User: The target is an ArsR family transcriptional regulator from Epsilonproteobacteria, and the binder is a nanobody.

Target sequence: MDINKKVLLLAIYKKEPQEALLDVITMLEGSHLFTRKEGKKLLKELKEEDLINAAGLTVKGMVLAKNIEEEFKL

Starting design: QLQLVESGGGLVQAGGSMRLSCAASGFIPNVIMGWHRQAPGKQRELVAKIWGGSTDYDDSVKGRFTISRDNTKNTVYLQMNSLKVEDTAVYYCAATEFSGSRLAEYWGQGTQVTVSS

How does the nanobody sit on the target?

Reply: All structures and binding effects here are computed predictions, not experimental measurements. Numbering runs sequentially along each chain, without an antibody scheme.

In the binder's CDR2, Trp51 lies against a largely hydrophobic patch of target Ile3, Lys6, Val7, Leu10, Ile68 and Phe72, while binder Lys49 and Asp56 hydrogen-bond to target Asn4. CDR1 meets the target's C-terminal end and Leu33. CDR3 rests Phe98 and Leu103 on target helices, and framework residues His36 and Trp107 touch target His32.

User: What does p.Ser54Leu + p.Ser101Trp do?

Reply: Ser54 in CDR2 touches target Ile3; Ser101 in CDR3 touches target Lys15 and hydrogen-bonds to Glu16. The variant ranks about level with the start, which remains the current lead. Leu54 adds target Lys6, and Trp101 spreads over target Lys14, Lys15, Glu19 and Met27. Losing the Glu16 bond and binder Arg102's salt bridge to target Glu19 may offset that packing.

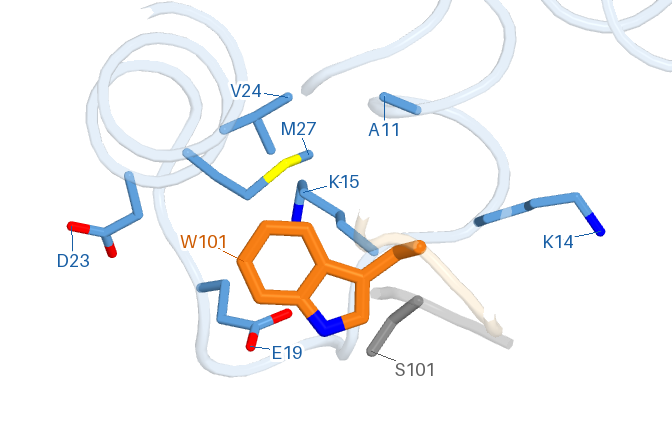
The p.Ser101Trp mutation near target Lys14, Lys15, Glu19 and Met27, with the old side chain gray, the new one orange and target residues blue. Only one of the repeated predictions is pictured each time, with dashes for its possible hydrogen bonds; the description keeps to bonds found in a majority of the models.

User: And p.Trp51Ile + p.Arg102Gly?

Reply: Trp51 covers the hydrophobic patch, and Arg102 in CDR3 pairs with target Glu19 and touches Met27. Predicted affinity is far lower. Ile51 retains only target Ile3 and Phe72, and glycine cannot form the salt bridge. Either loss could be responsible.

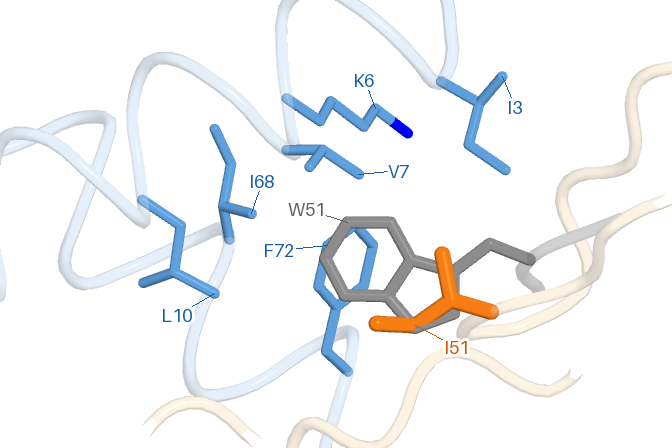
The p.Trp51Ile mutation beside target Ile3, Val7, Leu10 and Phe72.

User: What about p.Glu105Asp?

Reply: Glu105 in CDR3 rests against target Ser31. This variant ranks better and becomes the current lead. Asp105 keeps the contact and adds a hydrogen bond, suggesting that the shorter side chain positions its carboxylate better for that serine.

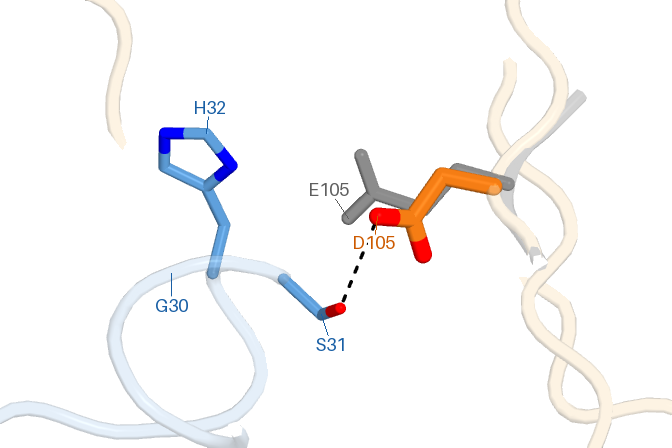
The p.Glu105Asp mutation with target Gly30, Ser31 and His32.

User: How does p.Lys49Arg + p.Arg102Asn compare?

Reply: Lys49 touches target Ile3 and Leu33, hydrogen-bonding to Asn4 and the Leu33 backbone; binder Arg102 pairs with target Glu19. The variant ranks far worse than the current lead. Arg49 preserves the hydrogen bonds but loses the Leu33 packing, and neutral Asn102 gives up the salt bridge. The missing charge or the bulkier Arg49 could be the cause.

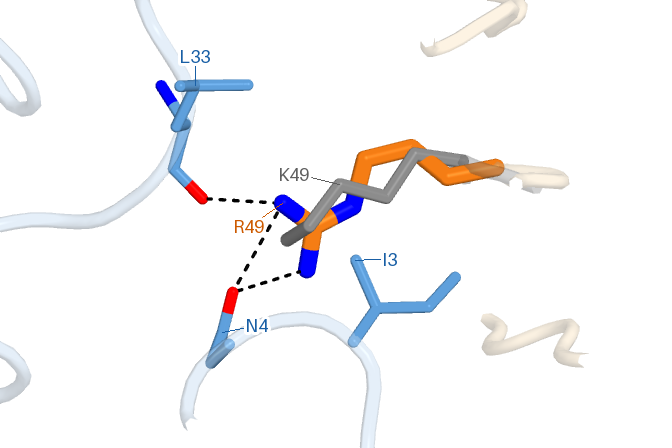
The p.Lys49Arg mutation near target Ile3, Asn4 and Leu33.

User: What happens with p.Trp51Tyr + p.Ser101His?

Reply: Trp51 spans the hydrophobic patch, and Ser101 bonds to target Glu16. Predicted affinity is much lower. His101 maintains serine's contacts, whereas Tyr51 no longer reaches target Lys6 or Ile68, and binder Lys49 and Thr96 lose target Leu33. Reduced packing may contribute, though neither mutation is tested alone.

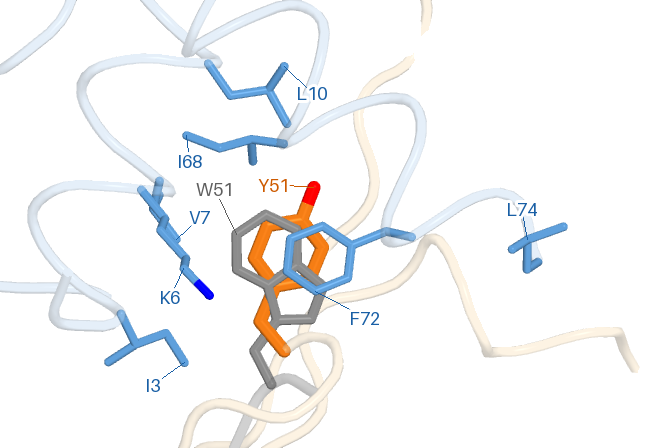
The p.Trp51Tyr mutation among target Ile3, Lys6, Ile68 and Phe72.

User: And p.Gly100Asp + p.Asp105Thr?

Reply: Gly100 in CDR3 only grazes target Lys14, while Asp105 bonds to target Ser31. The pair ranks worse. Asp100 gains no salt bridge to the lysine, and Thr105 hardly reaches the serine, so the lost hydrogen bond is a plausible cost.

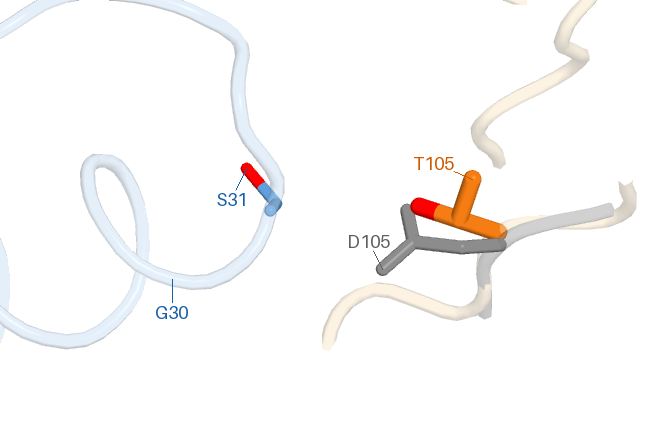
The p.Asp105Thr mutation beside target Gly30 and Ser31.

User: What comes of p.Asn30Phe + p.Phe98Leu?

Reply: Asn30 in CDR1 hydrogen-bonds to the backbone of target Phe72, and Phe98 contacts target Leu10, Ala11, Lys14 and Leu74. This ranks far worse. Phe30 touches target Phe72 and Lys73 without that bond, Leu98 keeps only target Leu10, and binder Ser101 loses target Glu16. Leucine may cover too little of the surface beneath the ring, but the effects are not separated.

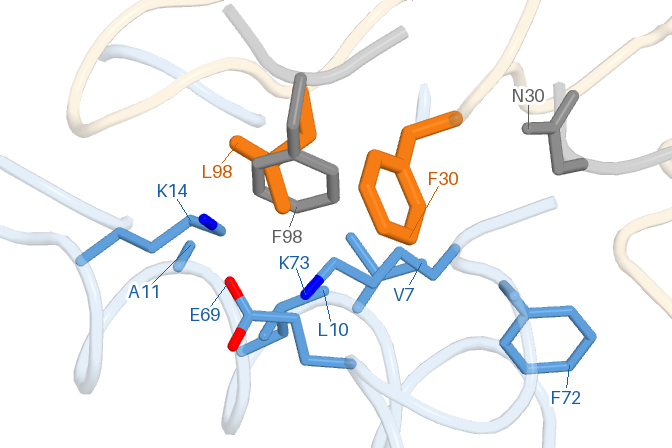
The p.Asn30Phe + p.Phe98Leu mutations with target Leu10, Ala11, Lys14, Phe72 and Lys73.

User: How about p.Ile50Phe + p.Gly100Gln?

Reply: Ile50 in CDR2 has only glancing contact with target Ile3, as does Gly100 with target Lys14. Predicted affinity is lower. Both replacements remain peripheral, and although binder Lys49 loses its packing against target Leu33, the contacts offer no clear explanation.

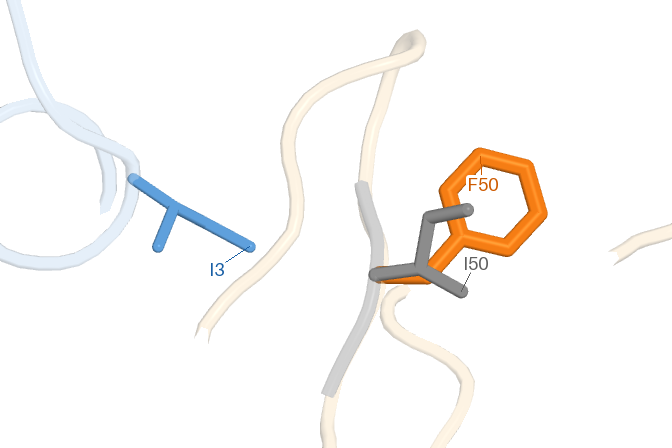
The p.Ile50Phe mutation near target Ile3.

User: What does p.Leu103Ile do?

Reply: Leu103 lies against target Met27 and Leu28. The variant ranks worse. Ile103 keeps those partners, while CDR2 loses some packing against target Ile3, Leu33 and Ile68. Branching closer to the backbone may shift how the binder sits.

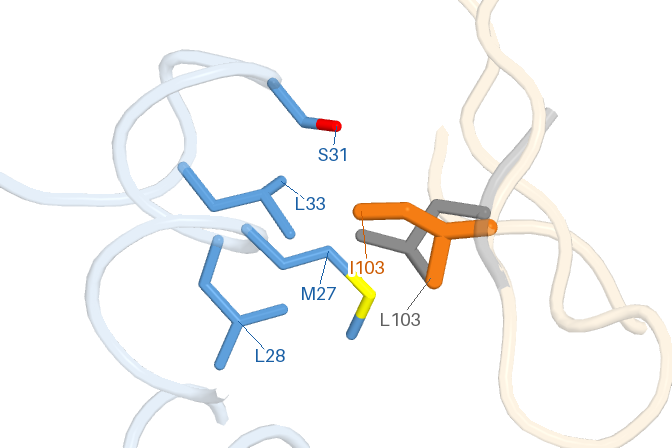
The p.Leu103Ile mutation facing target Met27, Leu28, Ser31 and Leu33.

User: And p.Ser54Arg?

Reply: Ser54 sits against target Ile3. With arginine, predicted affinity is lower. Arg54 hydrogen-bonds to the backbone of target Met1 but brings its positive charge close to target Lys6. Repulsion and the lost Ile3 contact probably outweigh the new bond.

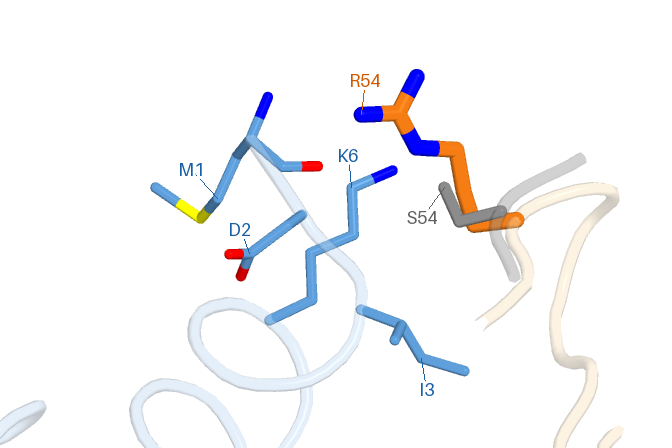
The p.Ser54Arg mutation with target Met1, Asp2, Ile3 and Lys6.

User: How does p.Ser101Met fare?

Reply: Ser101 touches the target loop at Lys15 and Glu16, hydrogen-bonding to the latter. Methionine ranks worse. It merely touches Glu16, apparently surrendering the bond without the broader packing that tryptophan offers here.

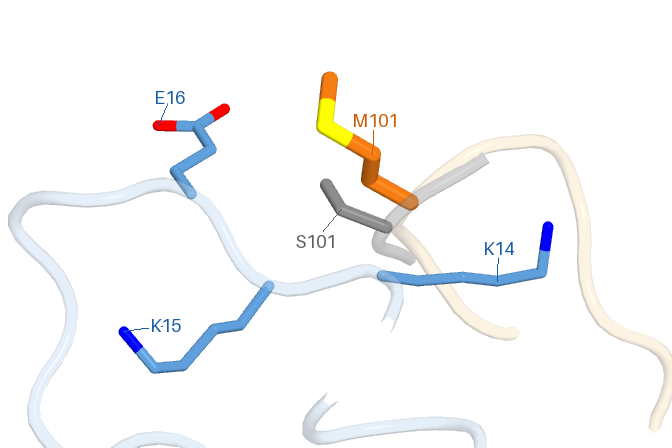
The p.Ser101Met mutation beside target Lys14, Lys15 and Glu16.

User: What about p.Thr55Lys + p.Gly100Asp?

Reply: Thr55 in CDR2 scarcely meets target Ile3, and Gly100 skims target Lys14. Predicted affinity comes out lower. The contacts are unchanged and do not explain it. Every variant replacing Gly100 ranks worse, so the loop may need glycine's flexibility, but each carries another mutation too.

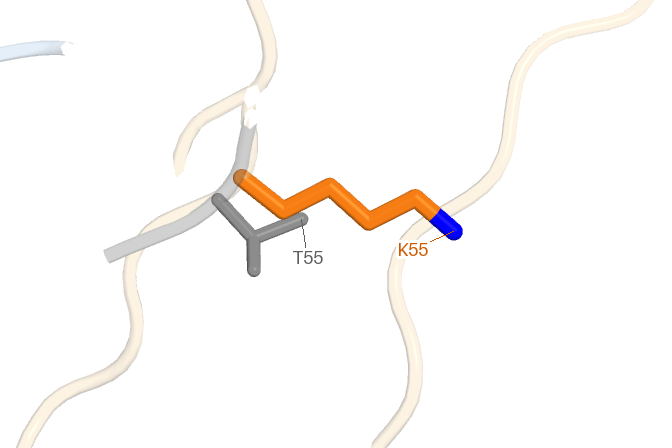
The p.Thr55Lys mutation, with no target residue close enough to be drawn.

User: And p.Asn30Pro + p.Asp56Gly?

Reply: Asn30 bonds to the backbone of target Phe72; Asp56 touches target Ile3 and bonds to Asn4. Predicted affinity is essentially unchanged, so the current lead stays. Pro30 lies against target Phe72 and Lys73, and both hydrogen bonds disappear. Those bonds may be worth little, or proline's rigidity may compensate.

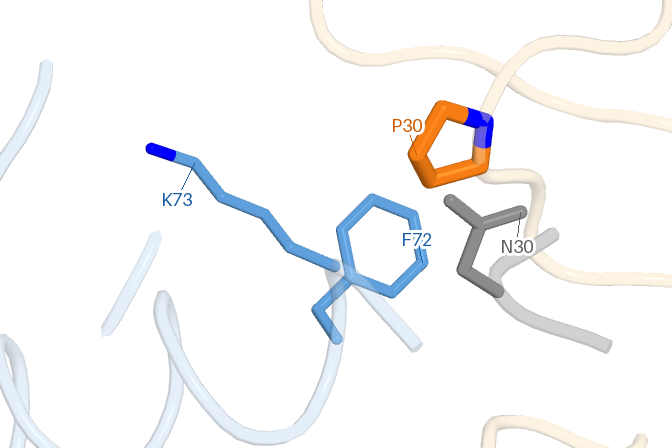
The p.Asn30Pro mutation near target Phe72 and Lys73.

User: What happens with p.Val31Lys + p.Ser54Met?

Reply: Val31 in CDR1 has no consistent target contact, and Ser54 touches target Ile3. Predicted affinity is higher, and both mutations join Asp105 in the current lead. Met54 reaches target Ile3 and Lys6, while Lys31 finds no steady partner. A flexible, uncharged chain plausibly suits isoleucine and the hydrocarbon stem of lysine, though an indirect contribution from binder Lys31 remains possible.

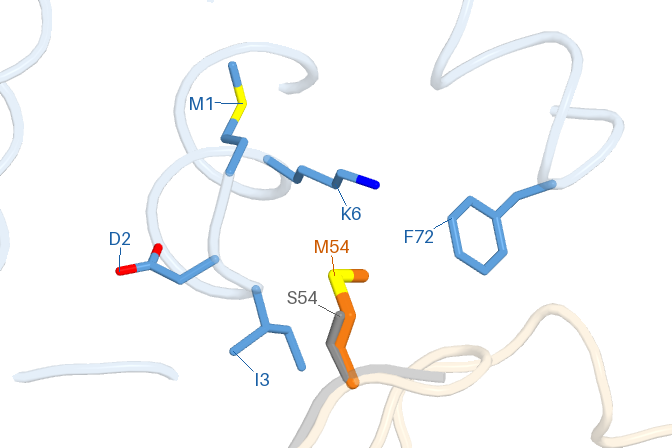
The p.Ser54Met mutation among target Asp2, Ile3, Lys6 and Phe72.

User: How about p.Pro29Ser + p.Trp51Val?

Reply: Pro29 in CDR1 makes no lasting contact, whereas Trp51 covers the hydrophobic patch. The variant ranks better and becomes the current lead. Ser29 brushes target Phe72 and Lys73, and Val51 touches target Ile3, Phe72 and Leu74. Binder Ile32 gains target Val7 and Leu74, and binder Met54 gains target Asp2, although binder Ser101 loses its hydrogen bond.

A smaller residue may let its neighbours settle closer. The Ile51 and Tyr51 variants have different companion mutations and lack Met54, so size alone is no established explanation, and Ser29 may contribute.

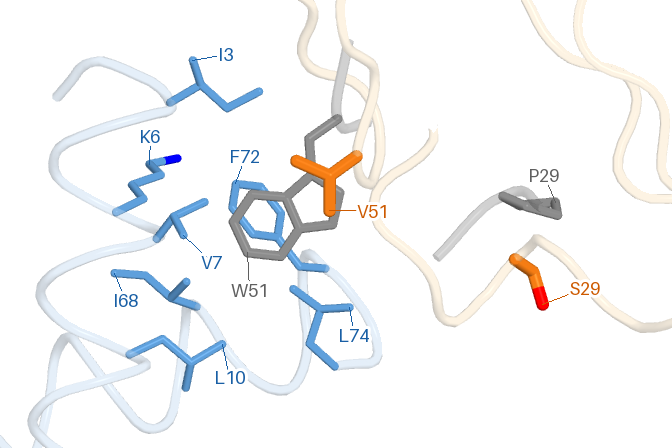
The p.Pro29Ser + p.Trp51Val mutations with target Ile3, Val7, Phe72 and Leu74.

User: What does p.Ile32Val + p.Asp105Ser do?

Reply: Ile32 in CDR1 now contacts target Val7, Leu33 and Leu74, and Asp105 bonds to target Ser31. Predicted affinity is far lower. Val32 hardly reaches target Leu33, Ser105 loses the bond, and binder Val51 parts from target Leu74. Both replacements seem too short for their partners.

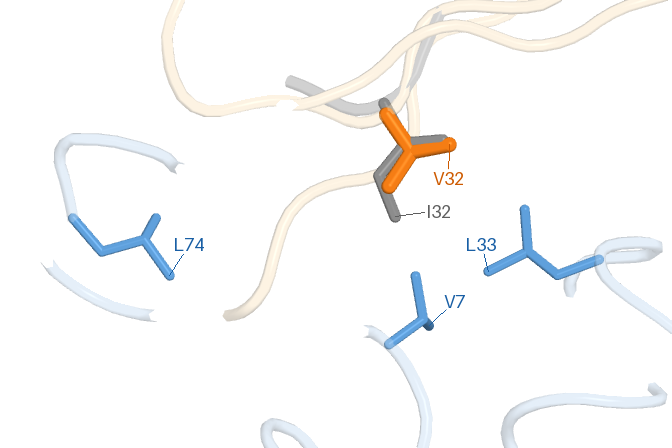
The p.Ile32Val mutation beside target Val7, Leu33 and Leu74.

User: And p.Gly52Thr + p.Leu103Phe?

Reply: Gly52 in CDR2 lightly brushes target Glu71 and Phe72, and Leu103 rests on target Met27 and Leu28. This ranks far worse. Thr52 makes fuller contact with its neighbours and Phe103 adds target Ala11, but binder Ile32 and Val51 both lose target Leu74. The added bulk may displace packing that matters more.

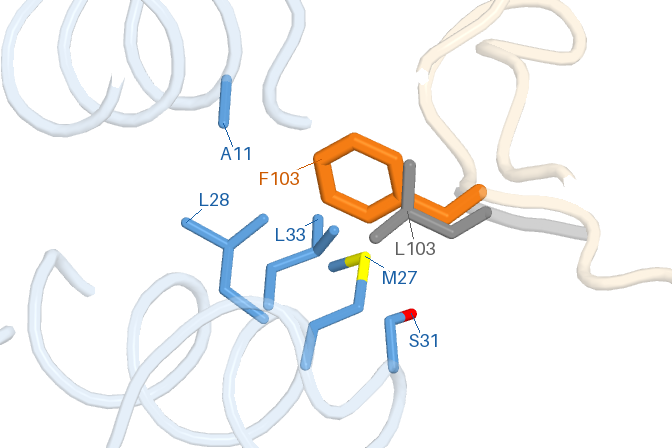
The p.Leu103Phe mutation near target Ala11, Met27 and Leu28.

User: How does p.Asn30Gln + p.Thr96Leu fare?

Reply: Asn30 now touches target Lys73, and Thr96 in CDR3 grazes target Ser31 and Leu33. Predicted affinity is much lower. Gln30 keeps its partner and Leu96 meets target Ser31, but binder Ile32 loses target Leu33 and Leu74, and binder Lys49 loses its bond to the Leu33 backbone. Despite some new contacts elsewhere, the larger side chains may wedge this region apart.

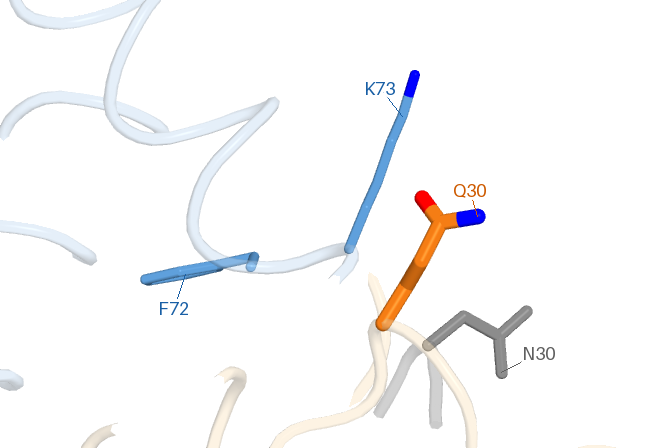
The p.Asn30Gln mutation with target Phe72 and Lys73.

User: Which design ranks best overall?

Reply: The one carrying p.Pro29Ser + p.Val31Lys + p.Trp51Val + p.Ser54Met + p.Glu105Asp. It ranks far better than the start, and its interface is predicted with confidence.

Final design: QLQLVESGGGLVQAGGSMRLSCAASGFISNKIMGWHRQAPGKQRELVAKIVGGMTDYDDSVKGRFTISRDNTKNTVYLQMNSLKVEDTAVYYCAATEFSGSRLADYWGQGTQVTVSS

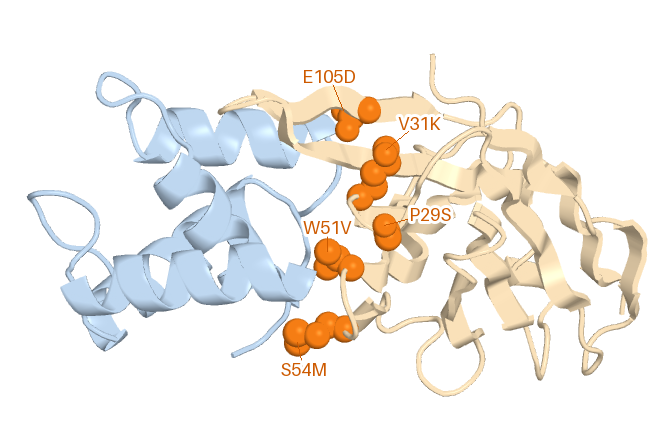
The whole final complex, with the target pale blue, the binder pale orange and side chains that differ from the start as orange spheres.

User: What does this target want from a binder?

Reply: The predictions favor closely fitted hydrophobic side chains. Binder Ile32, Val51 and Met54 together cover target Ile3, Val7, Leu33, Phe72 and Leu74. In CDR3, they favor aromatic Phe98 against target Leu10, Ala11 and Lys14, and leucine over isoleucine at 103 against target Met27 and Leu28.

Among polar contacts, binder Asp105 bonding to target Ser31 has the clearest support, since that mutation is tested alone. Binder Lys49 retains its bonds to target Asn4 and the Leu33 backbone, and serine outranks methionine at binder position 101. Keeping binder Arg102 looks prudent, although its salt bridge is not among the final design's main contacts.

The predictions disfavor positive charge at binder position 54, beside target Lys6. Less certainly, because the evidence comes from paired mutations, they also disfavor shrinking binder Ile32 or Phe98, adding bulk at 52, 96 or 103, and replacing Gly100.